Interviewer: The target is the energy transducer TonB from Balneatrix alpica, possibly just one domain of it: QAQAQAQAQAQAQAQAQAQAQAQAQAQAQQSASANRRASSILQAPRYVLGSAANPHPPYPERARRQGWQGQVVLGVWVNSNGEVVDIAVQQSSGYALLDRSALSTLKRWQFKPSGLARQHLPIRIEFRLDQ

The starting design is a 68-residue minibinder: SRSLRDLLRLLRRIRRRIRRGSGESPFTEEDLDEIVRLREEIFDNGSEEDVERAFEANLEVLEEFERQ

The predicted pose of the binder on its target:
Amino acid sequence: QAQAQAQAQAQAQAQAQAQAQAQAQAQAQQSASANRRASSILQAPRYVLGSAANPHPPYPERARRQGWQGQVVLGVWVNSNGEVVDIAVQQSSGYALLDRSALSTLKRWQFKPSGLARQHLPIRIEFRLDQ
Amino acid sequence: SRSLRDLLRLLRRIRRRIRRGSGESPFTEEDLDEIVRLREEIFDNGSEEDVERAFEANLEVLEEFERQ
């Protein structure tokens, strides 16, 4: 009878330890999952400037001949499939021809799909002749 | 806008959890759902300035979290 009680206590302790370990593992997995989802939600859409999917806007020939240079900042909205769904000039380069080249090019960009309904980011495009 | 103010308030709460450095994630699923909802409302109804501010605020939180 004393031996049977000791065996029952050992089994109860082993079960409690197994349950505690399983709960700790589940909690750790929930935290890791939340962190991964947060990173996906908070991260800017991914792109690689100069790639086939994200080409640099062409320098307009007239702008090159006139020596026009500058930066344009574009606000770009991207859907869950990585497609551009809205775009606007947030800061002009000072030259409409440069701004239009950037707009027409970036509206066709393909970003890495995120699975999020919409994401927004500013993208800076520089037009320089002596780089 | 009201949605931008709500988003910024929520993100500040998350940043406080990040700074306290508890052993659990500073993000809850409820908070993440709310961030997505608020960003969609801001995109649909907000000004371009509000949209830009929301984007910047999201990145600030991510950058702070990754520094932990």

Where do they meet?

Designer: The binder's second and third helices lie against a target helix carrying Arg37, Ala38, Ile41 and Leu42, and reach the target's strands at Trp77 and His120 to Pro122. None of these binders has been made or tested; all structures and binding effects are predictions. Each step is compared with the best design so far, called the reference.

Interviewer: Binder Val51, in the third helix, rests against target Trp77 and His120. What does V51T do to affinity?

Designer: Predicted affinity holds steady, so the reference stays. Thr51 touches only His120, suggesting that valine's contact with Trp77 contributes little.

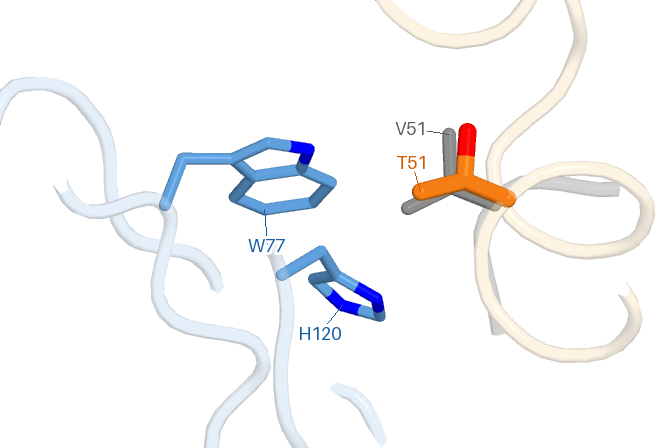
V51T beside target Trp77 and His120, with the old side chain gray, the new one orange and target residues blue. These views use one predicted model apiece and draw its polar contacts as dashes; the text counts only contacts that most of the models share.

Interviewer: Does V51P, replacing that same valine, weaken binding?

Designer: No, predicted binding is stronger, and this becomes the reference. Pro51 only grazes target Gln90 and Pro122, but the binder shifts, bringing its Glu40 against target Trp77 and its Phe43 against target His120. Proline fits a helix's first turn, as here, and may help by constraining the backbone.

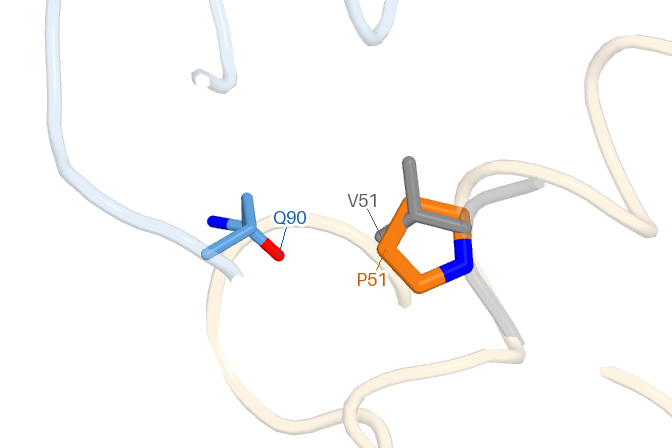
V51P near target Gln90, with the old binder laid onto the new pose.

Interviewer: Binder Glu48, in a loop, leans on target Gln91. Should E48Q bind worse than the reference?

Designer: No, it is predicted to bind about equally, and is not kept. Gln48 brushes target Gln90, and binder Glu40 leaves target Trp77. The negative charge seems dispensable.

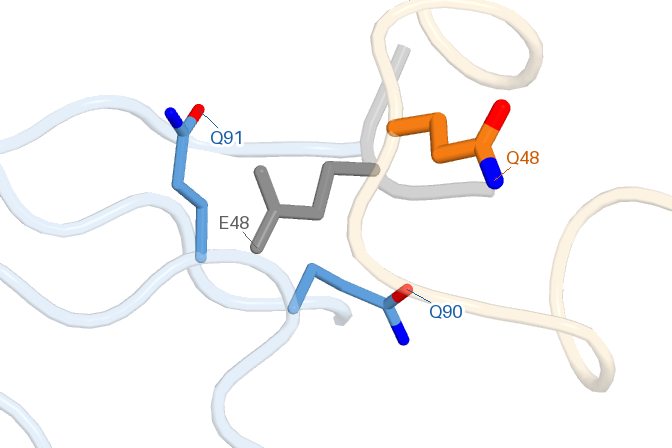
E48Q with target Gln90 and Gln91.

Interviewer: Binder Arg39, in the second helix, hydrogen-bonds to the backbone of target Ile41 and touches His120. Is R39H worth pursuing?

Designer: No, predicted binding is far worse. The variant cannot be placed reliably on the target, so its contacts are unknown. Histidine may be too short to preserve that bond.

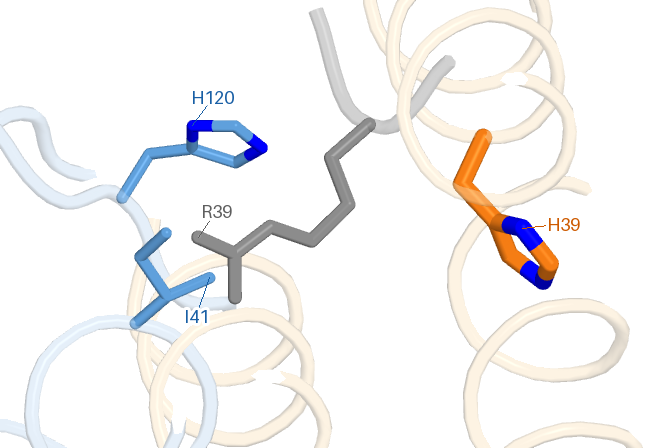
R39H laid onto the earlier pose, with target Ile41 and His120.

Interviewer: Back at binder Glu48, against target Gln91, is E48P enhancing, neutral or detrimental?

Designer: Neutral in the predictions, so the reference stands. Pro48 still meets Gln91, while binder Glu40 again leaves target Trp77. This loop position appears tolerant.

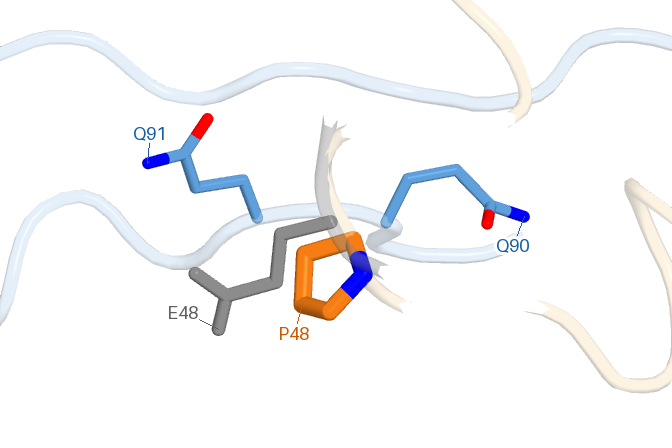
E48P with target Gln90 and Gln91.

Interviewer: R39S replaces the binder arginine that reaches target Ile41 and His120. Does it bind more tightly?

Designer: No, modelled binding is far weaker. Again, no trustworthy arrangement of the complex emerges. This version of the binder may depend on arginine's reach.

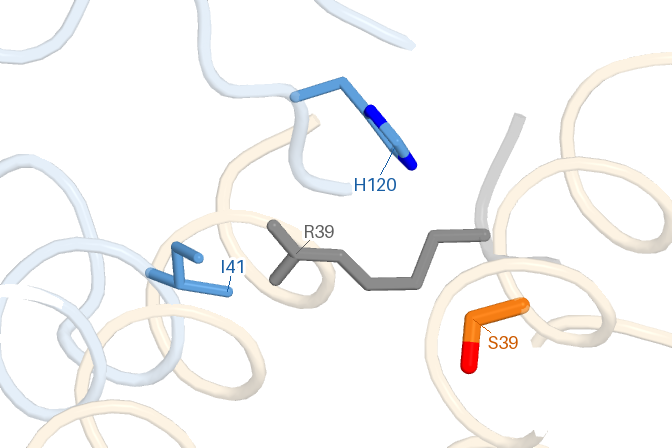
R39S laid onto the earlier pose, with target Ile41 and His120.

Interviewer: Consider F43A/E52F/F55M. Binder Phe43 touches target Gly75, Trp77 and His120, with a backbone hydrogen bond to Gln90. Binder Glu52 meets target Pro122 and forms a salt bridge with Arg124, while binder Phe55 covers target Ala44, Leu121 and Pro122. What happens to affinity?

Designer: Predicted affinity rises, and all three substitutions enter the reference. On the target, Ala43 touches His120, Phe52 lies across Val73, Pro122 and Arg124, and Met55 meets Ala44 and Pro122. Binder Glu49 takes over the salt bridge. Covering more nonpolar surface while preserving that charge pair may help, though this step cannot apportion credit.

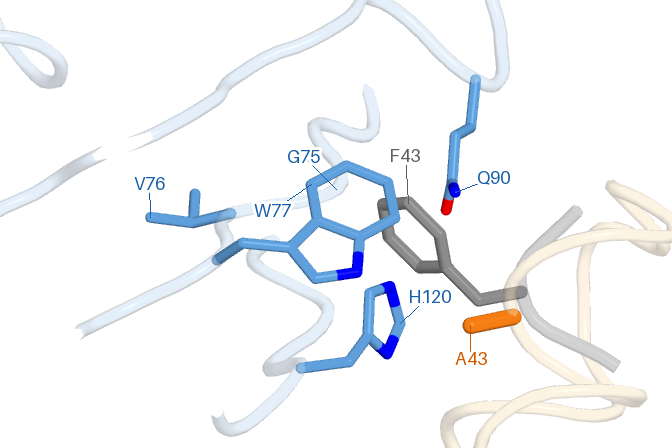
F43A with target Gly75, Val76, Trp77, Gln90 and His120.

Interviewer: With binder Phe52 on target Val73, Pro122 and Arg124, does F52L weaken binding?

Designer: Yes, it is predicted to. Leu52 misses Val73 and only skims the other two. Binder Met55 gains target Leu121, while binder Ala43 loses target His120. Leucine probably cannot span the patch as the ring does.

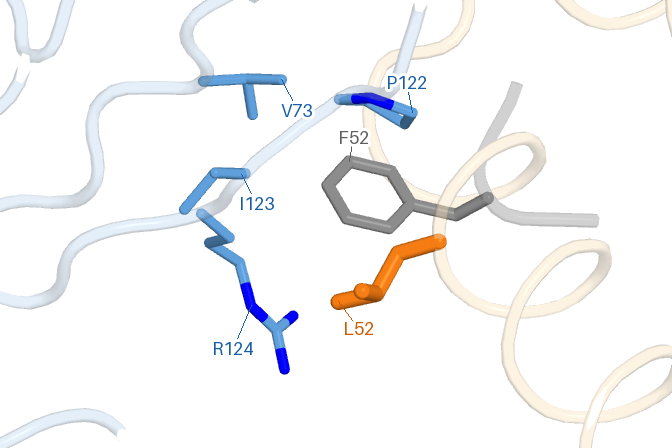
F52L with target Val73, Pro122, Ile123 and Arg124.

Interviewer: Binder Pro51 now sits against target His120 and Pro122. Should the reversal P51V bind worse?

Designer: Yes, the prediction is worse than the reference. Val51 retains only His120, and binder Ala43, Glu48 and Glu49 lose contacts with target His120, Gln91 and Arg124, respectively. That fits the idea that proline positions its neighbors.

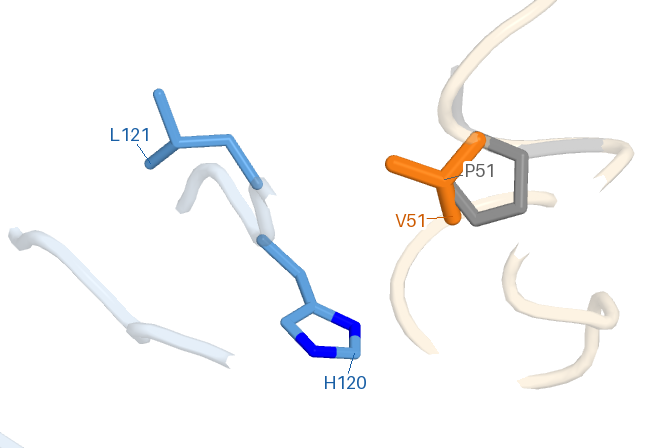
P51V with target His120 and Leu121, the old binder laid onto the new pose.

Interviewer: In this reference, binder Arg39 hydrogen-bonds to the backbone of target His120. Is R39N worth pursuing?

Designer: Yes, it is predicted to bind better and becomes the reference. Asn39 hardly reaches target Ile41, but binder Ile35 gains target Leu42, while binder Leu59 leaves target Gln43. The helices may settle together differently. Histidine and serine appear in an earlier background, so the contrast with them may reflect the surroundings as much as the side chain.

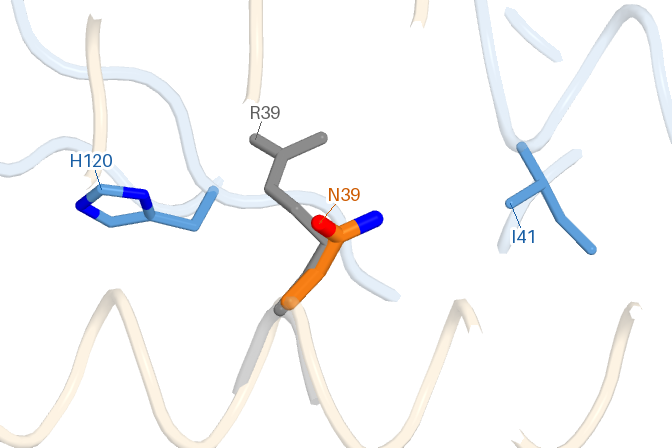
R39N with target Ile41 and His120.

Interviewer: Binder Pro26, in a loop, just brushes target Asn35. How would you classify P26T?

Designer: Detrimental to predicted affinity. Thr26 has no lasting target contact, and among other rearrangements, binder Ser25 switches its hydrogen bond from target Asn35 to Ser31. Proline's rigidity may hold this loop in shape.

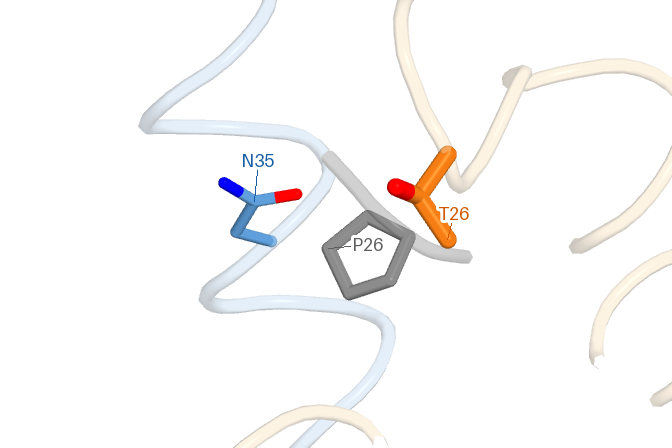
P26T with target Asn35.

Interviewer: Binder Ala43 touches target His120 and makes a backbone hydrogen bond to Gln90. Does A43E bind more tightly?

Designer: No, computed binding is weaker. Glu43 contacts and hydrogen-bonds to both residues, so the contacts do not explain the loss. Stripping water from its charge might cost more than those bonds repay.

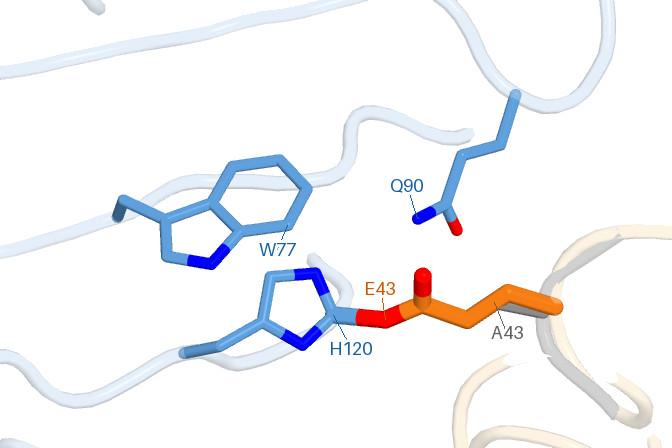
A43E with target Trp77, Gln90 and His120, the old binder laid onto the new pose.

Interviewer: Binder Phe52 still covers target Val73, Pro122 and Arg124. What does F52L do now that the binder carries Asn39?

Designer: It lowers predicted affinity again. Leu52 keeps only Pro122, and binder Glu49 loses its salt bridge to Arg124. New contacts with target Leu116 and Ala117 apparently cannot make up for the ring.

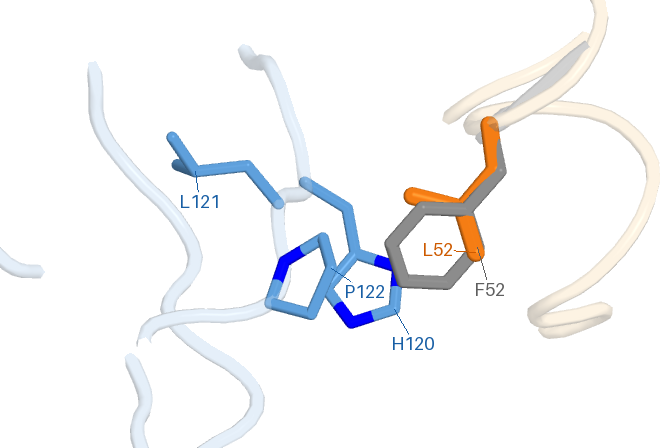
F52L with target His120, Leu121 and Pro122, the old binder laid onto the new pose.

Interviewer: Binder Met55 lies against target Ala44 and Pro122. Does M55F weaken binding?

Designer: Yes, the predicted loss is large. Phe55 keeps both partners and adds target Leu121, so contacts alone give no explanation. With a ring already at binder position 52, flexible methionine may fit better than a second one.

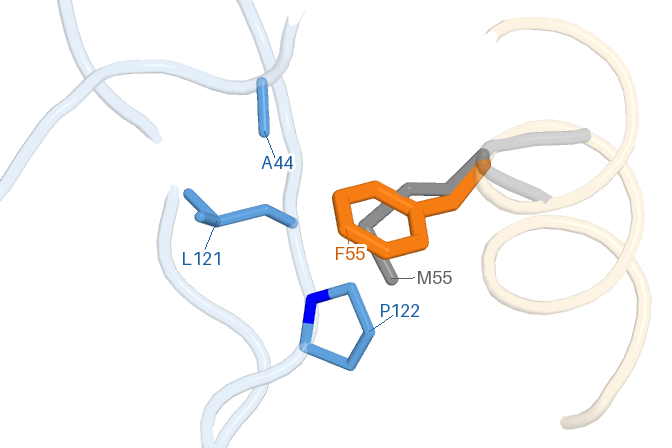
M55F with target Ala44, Leu121 and Pro122, the old binder laid onto the new pose.

Interviewer: Binder Leu11, in the first helix, grazes target Leu42. Binder Glu24 skims target Gln27 and Ser31, and binder Glu29 forms a salt bridge with target Arg37. Should L11F/E24Y/E29R bind worse?

Designer: Yes, it is expected to. Phe11 and Tyr24 settle against target Leu42 and Gln27, respectively, but Arg29 scarcely meets Arg37, and the salt bridge to target Arg124 also disappears. Placing like charges together is a plausible cause, though the substitutions are not separated.

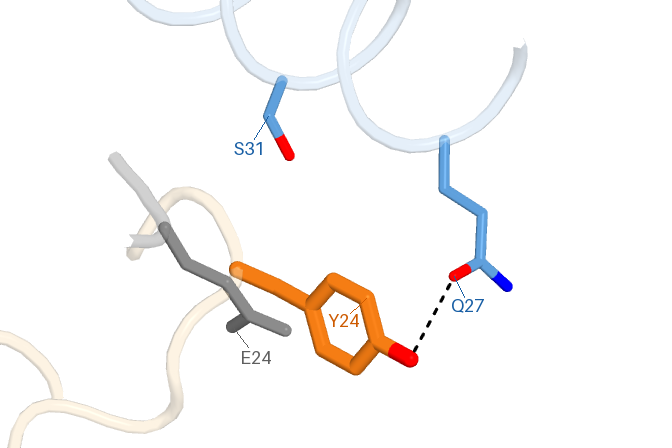
E24Y with target Gln27 and Ser31.

Interviewer: Given binder Leu11's faint contact with target Leu42, is L11V worth pursuing?

Designer: No, predicted binding is far worse. Val11 makes no persistent target contact, and the binder loses contacts at target Ile41, His120 and Arg124 while gaining others at Leu116 and Ala117. Leucine may support the binder's own helical bundle, and valine is both smaller and less suited to helices.

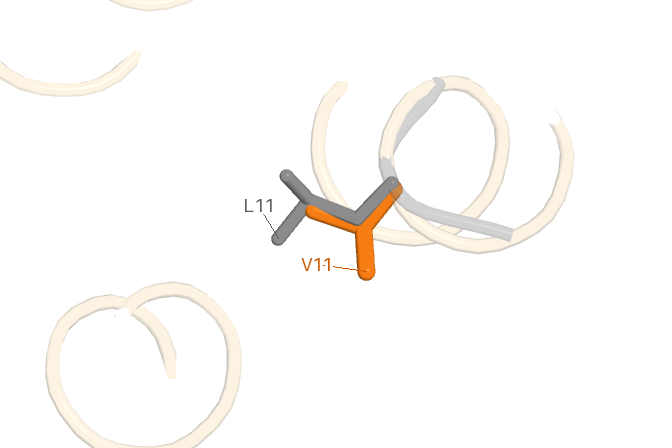
L11V, with the old binder laid onto the new pose and no target residue close enough to draw.

Interviewer: Binder Asn39 lightly touches target Ile41. Is N39Q enhancing, neutral or detrimental?

Designer: Strongly detrimental, as modelled. Gln39 carries the same amide one carbon farther out and touches Ile41 just as lightly. The contacts leave this result unexplained.

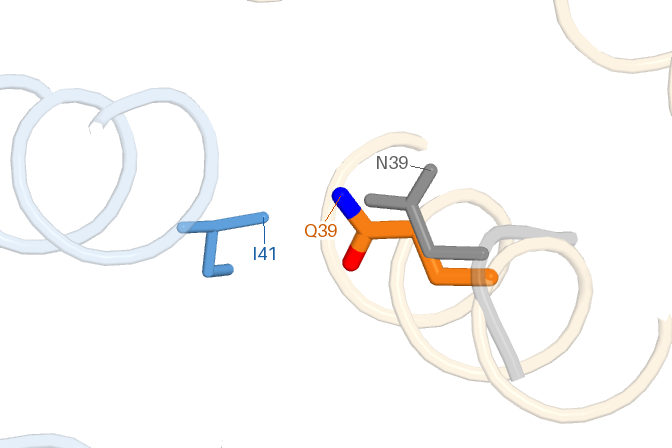
N39Q with target Ile41.

Interviewer: Binder Leu32 sits among target Ala34, Arg37, Ala38 and Ile41. Binder Pro51 meets target His120 and Pro122, and binder Met55 meets target Ala44 and Pro122. Does L32I/P51V/M55H bind more tightly?

Designer: No, predicted binding is much weaker. Ile32 loses Ile41, Val51 loses Pro122, and His55 finds no stable partner. Binder Phe52 also leaves target Val73. Poorer nonpolar packing probably contributes, and P51V is unfavorable alone in an earlier step, but each substitution's share is unknown.

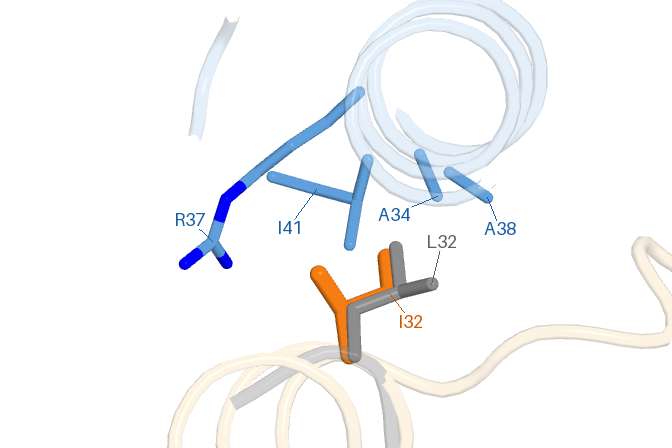
L32I with target Ala34, Arg37, Ala38 and Ile41, the old binder laid onto the new pose.

Interviewer: Binder Asn58, in the third helix, rests on target Leu42. What does N58F do to affinity?

Designer: It sharply lowers predicted affinity. Phe58 still meets Leu42, but binder Ile35 loses both target Ile41 and Leu42. The bulky ring may wedge the helices apart.

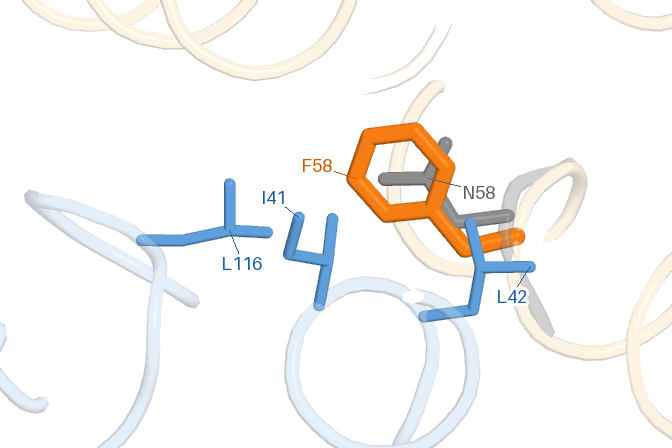
N58F with target Ile41, Leu42 and Leu116, the old binder laid onto the new pose.

Interviewer: Which design comes out best overall?

Designer: The one carrying R39N/F43A/V51P/E52F/F55M. It is predicted to bind far better than the start, with a confidently modelled interface. Its sequence is: SRSLRDLLRLLRRIRRRIRRGSGESPFTEEDLDEIVRLNEEIADNGSEEDPFRAMEANLEVLEEFERQ

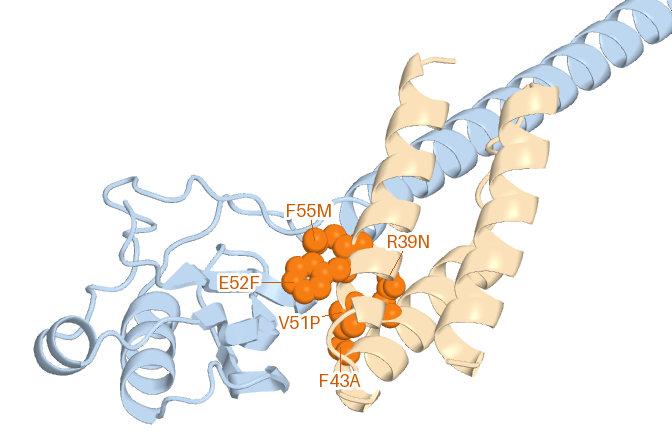
The final complex, with the target pale blue, the binder pale orange and side chains that differ from the start as orange spheres.

Interviewer: What does this target want from a binder?

Designer: The predictions favor nonpolar cover over two patches, with acidic residues beside the target's arginines. On the target helix, Ala38, Ile41 and Leu42 are covered by binder Phe27, Leu32, Ile35, Val36, Val61 and Leu62, while binder Glu29 and Asp33 pair with target Arg37. Those roles rest mainly on modelled contacts, since none of these positions is varied alone.

At the target strands, the favored binder has an aromatic ring at 52 spanning target Val73, Pro122 and Arg124, flanked by rigid proline at 51 and flexible methionine at 55, with its Glu49 supplying the salt bridge. Binder Leu11, Pro26 and, in this background, Asn39 are also preferred, although they hardly touch the target.

In this binder, the predictions argue against phenylalanine at 55 or 58, leucine at 52, glutamate at 43, valine at 11 or 51, and glutamine at 39. They also caution against choosing a side chain just because it adds contacts, since how it lets the rest of the binder sit appears to matter as much.